The target is a bacterial RNA polymerase alpha subunit C-terminal domain-containing protein.

Target sequence: MKIEILLERLASPAQRALSNADIKTLEELAKHTEREILDLHGIGKNAMAVIKTTLDEHGLSLKS

Starting minibinder sequence: SEKSLKELAKEAKELAEKLPKKELKKFKKLMKKIVKKYAKEIGVDEEHVKDTIDSLETAKDVVEYILDQVEDEELAKKIAREQIEVLKMLN

A model of the two together, with the target as the first chain:
């Protein structure tokens, strides 16, 4: 699943954070822990909530 | 009541786009003071947020990132109003 479906729901700093990490799909994103994603520069609490919701909608979740 | 969070955030972003480049460092310093003031209410790692602010390239991104940390709508409005006041002072 292309990452663009998530990016269009995020503010610019969060979009750039994921792009700079070269995360191109929801499946790739799900391979990271919440802590790893929060450590990216530009991911706020609202962005994290949208990430979790979007992953859940596609049967995915961040790594434990 | 008065302005919505969406309207306040839009105003803050528009003012941030007009900020002279030479004022960006001073703007970041003032935004870090706002983060410090509200850090407990927001529930953030103050040091990580300040480091992120330093890494962002535009005032608009700083405005958006700080508001993205705030889950409570009334607190977000309060912070957006303080961002607007700083931006008006620096422009």
């Amino acid at each position: 699943m292309k990452i663009e479906i998530l990016l269009e729901r995020l503010a610019s700093p969060a979009q750039r954070a994921l792009s700079n990490a070269d995360i191109k799909t929801l499946e790739e994103l799900a391979k990271h822990t919440e802590r790893e994603i929060l450590d990216l520069h530009g991911i706020g609490k609202n962005a994290m909530a949208v990430i979790k919701t979007t992953l859940d909608e596609h049967g995915l979740s961040l790594k434990s | 009541s008065e302005k919505s969070l969406k309207e306040l955030a839009k105003e803050a972003k528009e003012l941030a786009e007009k900020l002279p480049k030479k004022e960006l460092k001073k703007f970041k310093k003032l935004m870090k003071k706002i983060v410090k003031k509200y850090a407990k209410e927001i529930g953030v790692d103050e040091e990580h947020v300040k480091d992120t602010i330093d890494s962002l390239e535009t005032a608009k991104d700083v405005v958006e990132y700080i508001l993205d940390q705030v889950e409570d709508e009334e607190l977000a409005k309060k912070i957006a109003r303080e961002q607007i006041e700083v931006l008006k002072m620096l422009n």

All structures and binding effects described here are predicted by computation, not measured in a laboratory.

The first design makes the edit E71W in a binder loop, where the glutamate rests against target K45. With this edit, binding is expected to fall far below that of the starting sequence, which remains the current lead. W71 touches target K45 and A49, but binder G43 and Q69 lose their hydrogen bonds to K45, and Q69 comes away from target G44. The bulky ring probably fits only by disturbing its neighbours.

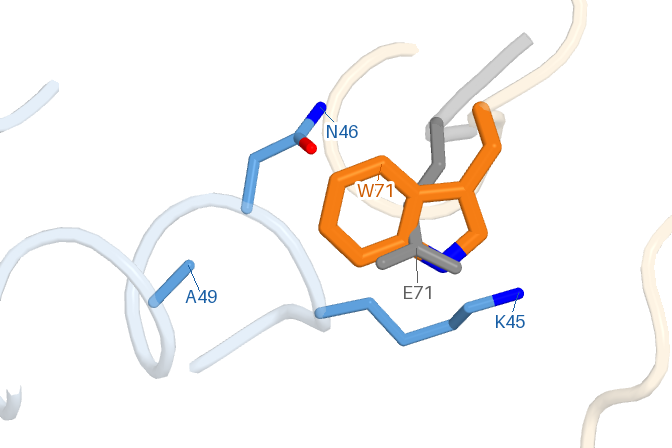
E71W beside target K45, N46 and A49, with the old side chain in gray, the new one in orange and target residues in blue. Each close-up shows one of several predicted models, with close polar atoms joined by dashes; some don't hold up in repeat predictions, and the text doesn't count them.

Y65F removes the hydroxyl from a tyrosine in binder helix 4 that lies against target P13 and G42. This variant should bind much less tightly than the current lead and is dropped. It has no reliable predicted placement on the target. The hydroxyl appears to matter, although the tyrosine's contacts do not show why.

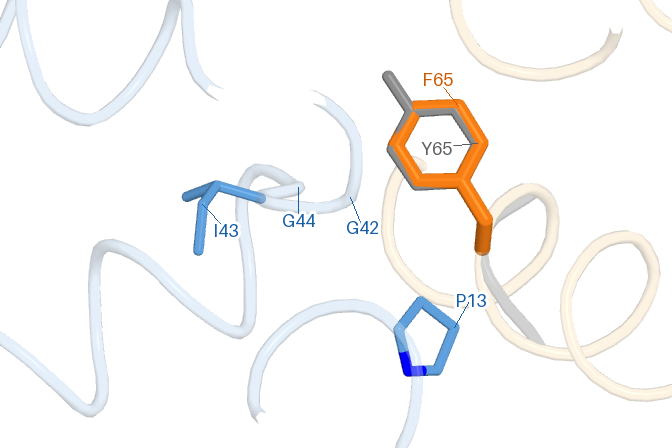
Y65F with target P13, G42, I43 and G44.

D68T changes a helix 4 aspartate that nestles against target G44, N46 and A47 and hydrogen-bonds to the backbone of G44 and A47. Its own backbone bonds to target K45 and N46. Carrying D68T, the binder is probably far weaker than the current lead, so D68 stays. No convincing complex emerges. Aspartate is well suited to capping the exposed backbone NH groups where a target helix begins, a job that neutral, branched threonine may do poorly here.

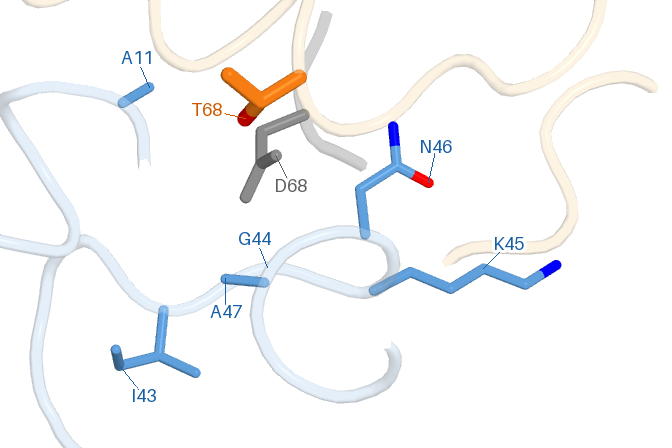
D68T with target A11 and the stretch from I43 to A47.

V44A/H48L/T52A alters a binder loop and helix 3. V44 only grazes target K45, H48 touches target D39 and hydrogen-bonds to the backbone of target L38, and T52 sits against target H41. For binding, the combination is predicted to be beneficial, and it becomes the current lead. A44 still grazes K45, L48 touches D39 and A52 meets H41, while the hydrogen bonds from binder positions 48 and 69 disappear. Less polar side chains may suit this patch, but no edit can be credited individually.

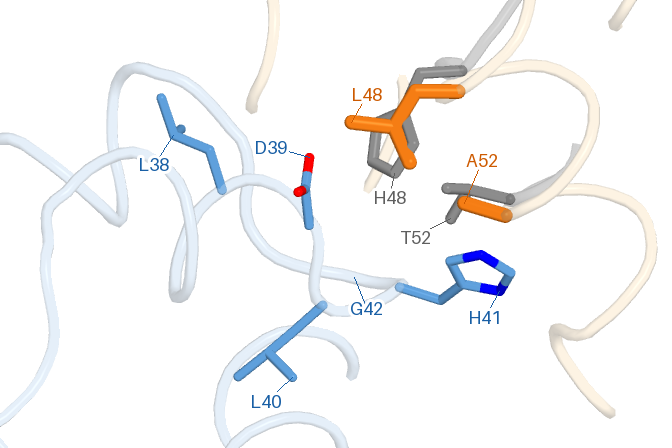
H48L/T52A with target residues L38 through G42.

L48M/Y65Q/Q69V replaces the binder's leucine at target D39, its tyrosine over target P13, G42 and I43, and its glutamine at target G44. The predicted consequence is greatly weakened binding, and the current lead stands. The binder's position becomes uncertain. Losing the aromatic ring is a plausible cause, given the earlier sensitivity of Y65, though the other edits may contribute.

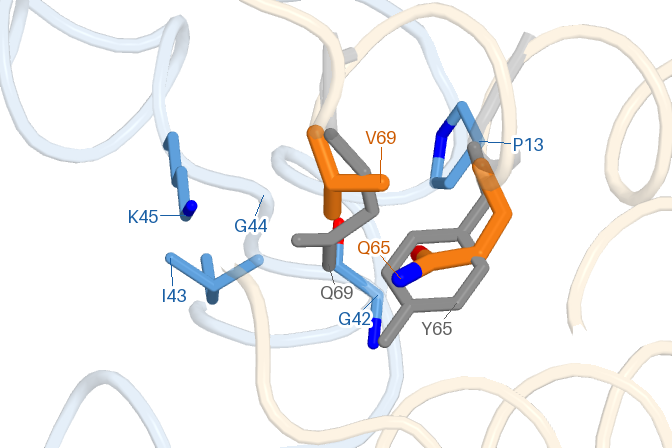
Y65Q/Q69V laid onto the earlier design's pose, with target P13 and G42 through K45.

In I42V/A52P/D68N, the edits fall on binder I42 in helix 2, whose backbone hydrogen-bonds to target K45, on A52 beside target H41, and on D68 at target G44 through A47. Where these edits are made, modelled affinity drops sharply, and none is kept. There is no dependable bound arrangement to inspect. Proline may disrupt helix 3, and asparagine lacks the charge that probably suits the start of the target helix.

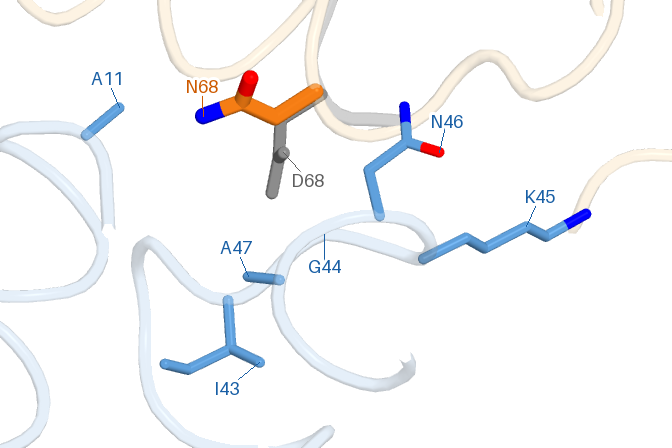
D68N laid onto the earlier design's pose, with target A11 and I43 through A47.

A52K/S55N/Y65F changes two helix 3 residues that touch target H41, S55 also by a hydrogen bond, along with the tyrosine over target P13, G42 and I43. Binding is expected to decrease greatly relative to the current lead, which is retained. The new contacts cannot be assigned with confidence. Y65F was damaging alone and could account for the result, so little can be concluded about K52 or N55.

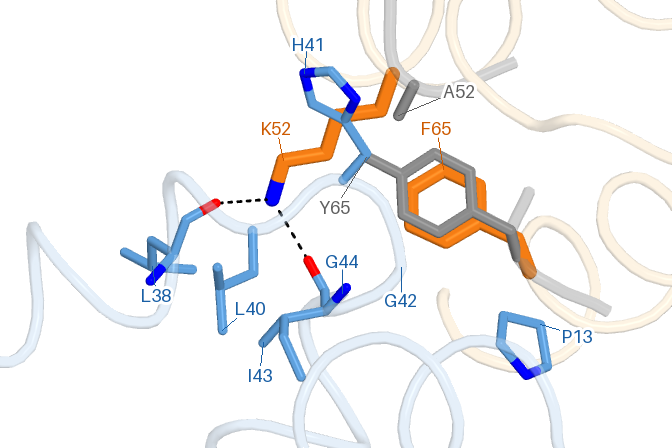
A52K/Y65F with target P13, L38 and L40 through G44.

I42H/D68I/E71D edits three binder residues around target K45: I42 and D68 bond to it through their backbones, and E71 leans on it. The variant should hold the target far less tightly than the current lead and is set aside. It finds no clear seat on the target. Isoleucine cannot make the side-chain hydrogen bonds of D68, which is a likely cause, though not one this design isolates.

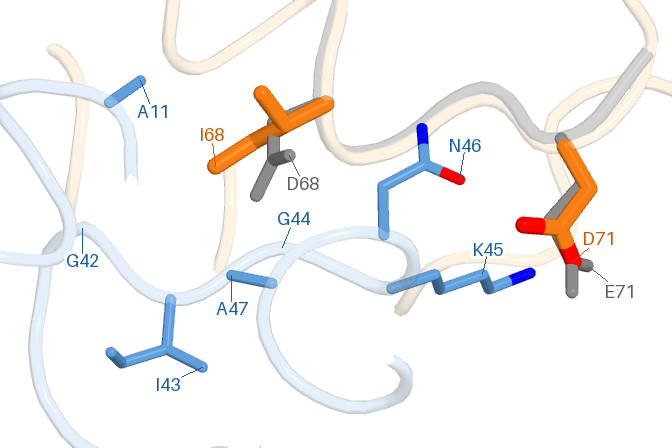
D68I/E71D laid onto the earlier design's pose, with target A11 and G42 through A47.

Q69E swaps an amide for a carboxylate at the end of binder helix 4, where the glutamine touches target G44. Carrying Q69E, the design is probably a stronger binder, and it takes over as the current lead. E69 keeps the G44 contact. Binder L48 now reaches target L38 and Y65 reaches target G44, while binder S55 lets go of target H41. A negative charge near target K45 may help, as may the shifted packing.

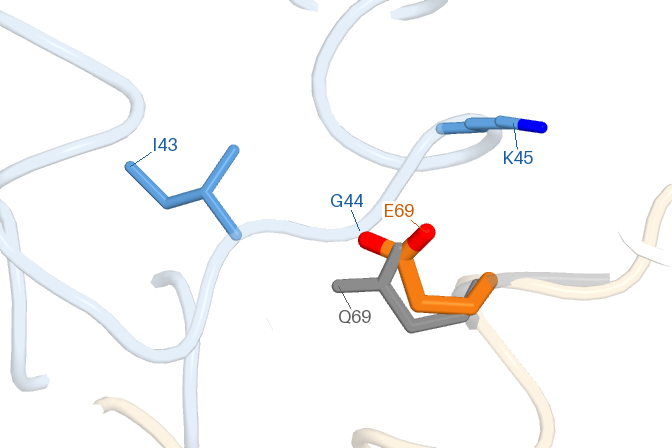
Q69E with target I43, G44 and K45.

L48R/D61Y/D68Q replaces the binder's leucine at target L38 and two helix 4 aspartates. D61 touches target P13 and forms a salt bridge with target R16, while D68 holds target G44 through A47. As far as predicted binding goes, the set is highly detrimental and is discarded. The modelled complex is too uncertain to interpret. Removing two acids and adding an arginine may be unfavorable against a face bearing target R16, R35 and K45.

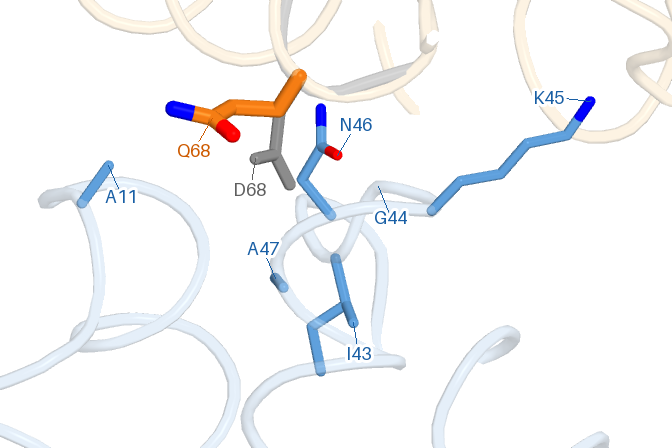
D68Q laid onto the earlier design's pose, with target A11 and I43 through A47.

A52G/D68E/E69P alters the binder's alanine at target H41 and the neighbouring acids that both touch target G44. The computed consequence is much weaker binding, leaving the current lead unchanged. No well-defined binding mode is found. Glycine and proline both tend to destabilize helices, and glutamate may carry the carboxylate past the spot that D68 occupies. Any of these could be responsible.

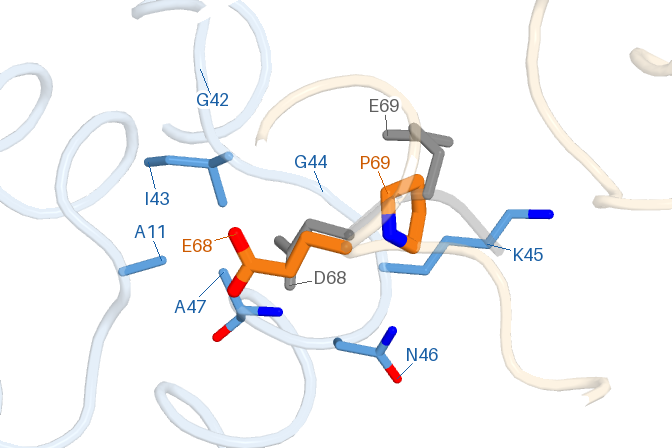
D68E/E69P laid onto the earlier design's pose, with target A11 and G42 through A47.

L48I moves the branch point of the helix 3 side chain that rests on target L38. With this edit, predicted affinity slips, so leucine stays. I48 touches target R35 in place of L38. Because the two side chains are equal in size and similarly hydrophobic, shape is the likely difference.

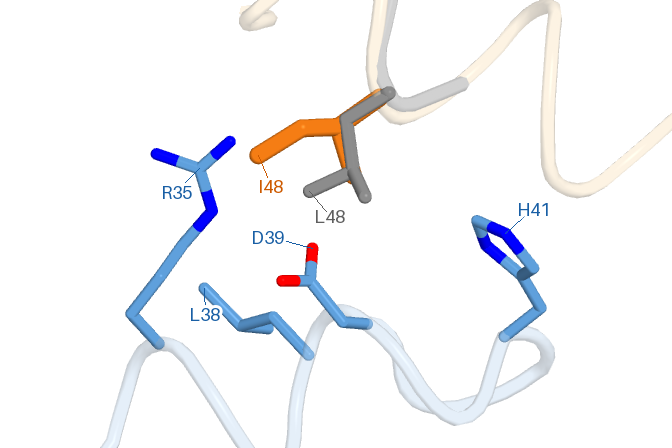
L48I with target R35, L38, D39 and H41.

Y65F/D68E/E71G changes the binder's tyrosine over target P13 and G42 through G44, its aspartate at target G44 through A47, and its loop glutamate at target K45. Binding is expected to decline steeply from that of the current lead, and the edits are not carried forward. The prediction does not settle on a trustworthy complex. Y65F again offers a sufficient explanation, which leaves the separate effects of E68 and G71 unknown.

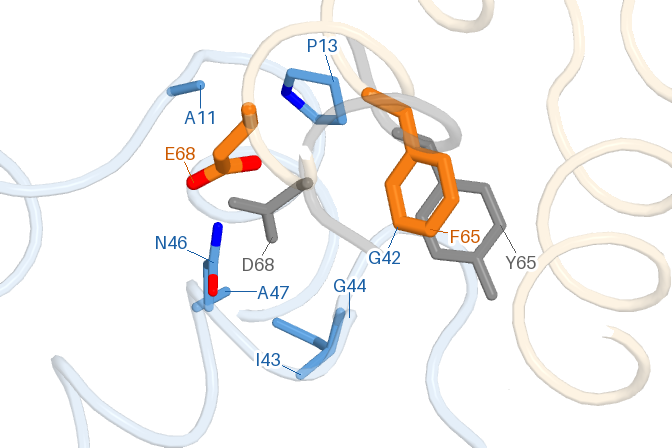
Y65F/D68E with target residues including P13, G42, G44, N46 and A47.

E69Y puts an aromatic ring in place of the helix 4 glutamate that touches target G44. This variant should bind far more loosely than the current lead, so E69 remains. Y69 contacts target G44 and K45, and binder S55 regains its hydrogen bond to target H41. However, binder Y65 loses target G44, and the backbone of binder V70 loses its bond to target N46. The ring may crowd this region, and the missing charge may add to the cost.

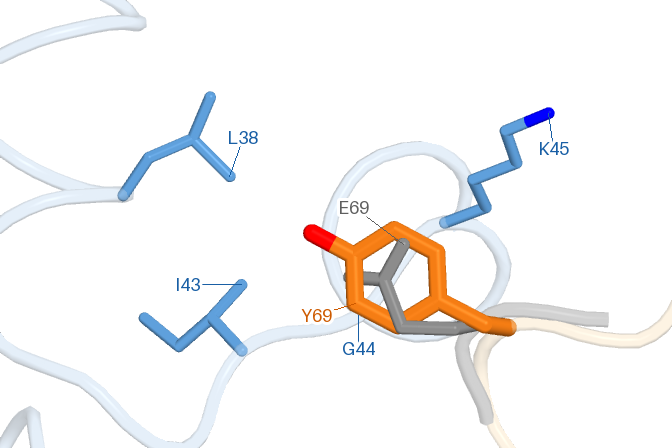
E69Y with target L38, I43, G44 and K45.

E71I places a branched hydrophobic residue in the binder loop, where glutamate leans on target K45. With E71I, the binder is probably stronger, and it becomes the current lead. I71 lies against both K45 and N46 of the target, and binder S55 recovers its hydrogen bond to target H41. Isoleucine plausibly covers the hydrocarbon part of the lysine without the disruption seen with the larger tryptophan.

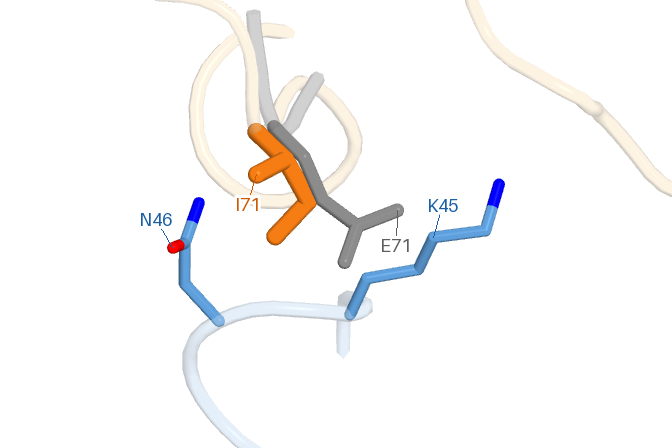
E71I with target K45 and N46.

L48V shortens the helix 3 side chain that meets target L38. For binding, the edit is computed to be strongly detrimental, and it is not adopted. V48 makes no consistent contact with the target, and a salt bridge between binder D45 and target R35 is lost. Together with L48I, this suggests that side chains branching close to the backbone cannot reach L38 as leucine does, with the shorter one faring worse.

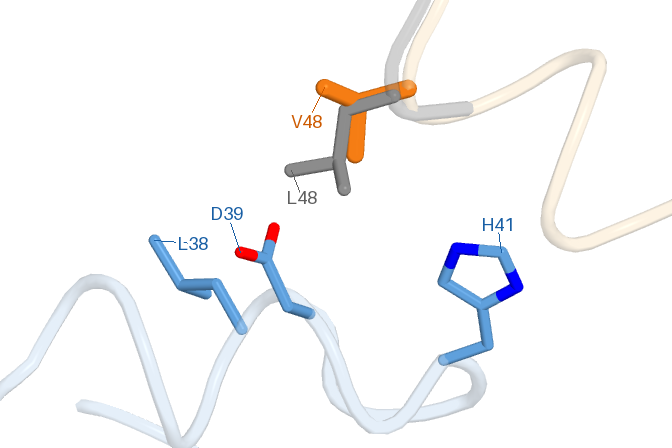
L48V with target L38, D39 and H41.

The best design overall carries V44A/H48L/T52A/Q69E/E71I and is predicted to bind far better than the starting minibinder.

Final sequence: SEKSLKELAKEAKELAEKLPKKELKKFKKLMKKIVKKYAKEIGADEELVKDAIDSLETAKDVVEYILDEVIDEELAKKIAREQIEVLKMLN

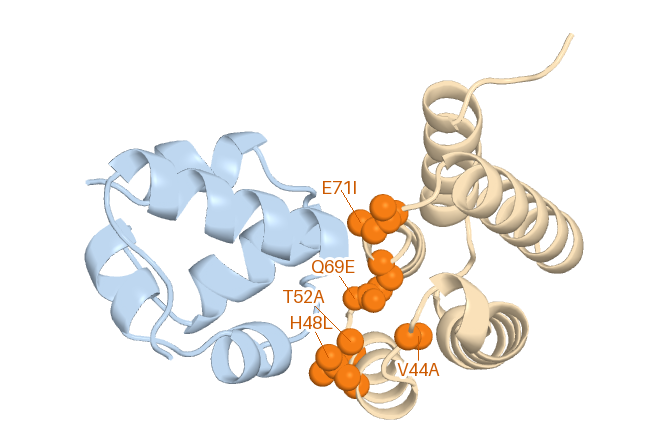
The whole final complex, with the target in pale blue, the binder in pale orange and side chains that differ from the start as orange spheres.

The predictions favor a binder that grips target G42 through A47, where a loop turns into a helix. On the binder, this calls for aspartate at 68 to hydrogen-bond to the target backbone and tyrosine at 65 to cover target P13 and G42 through G44. Every design that changes either is predicted to bind far worse, although only D68T and Y65F are tested alone. Glutamate is favored at 69, where it forms a salt bridge with target K45 in the final model, and isoleucine at 71. The backbones of binder I42, G43 and V70 add hydrogen bonds to target K45 and N46.

On binder helix 3, the predictions favor leucine at 48 against target L38, with the small A52 and S55 beside target H41. Binder D45 and D61 pair with target R35 and R16, respectively. Of these positions, only 48 is tested in isolation, and the alanines at 44 and 52 are supported only as part of a combination. The edits to avoid, by these predictions, are large aromatics at 69 or 71, β-branched residues at 48, and even conservative-looking replacements for Y65 or D68.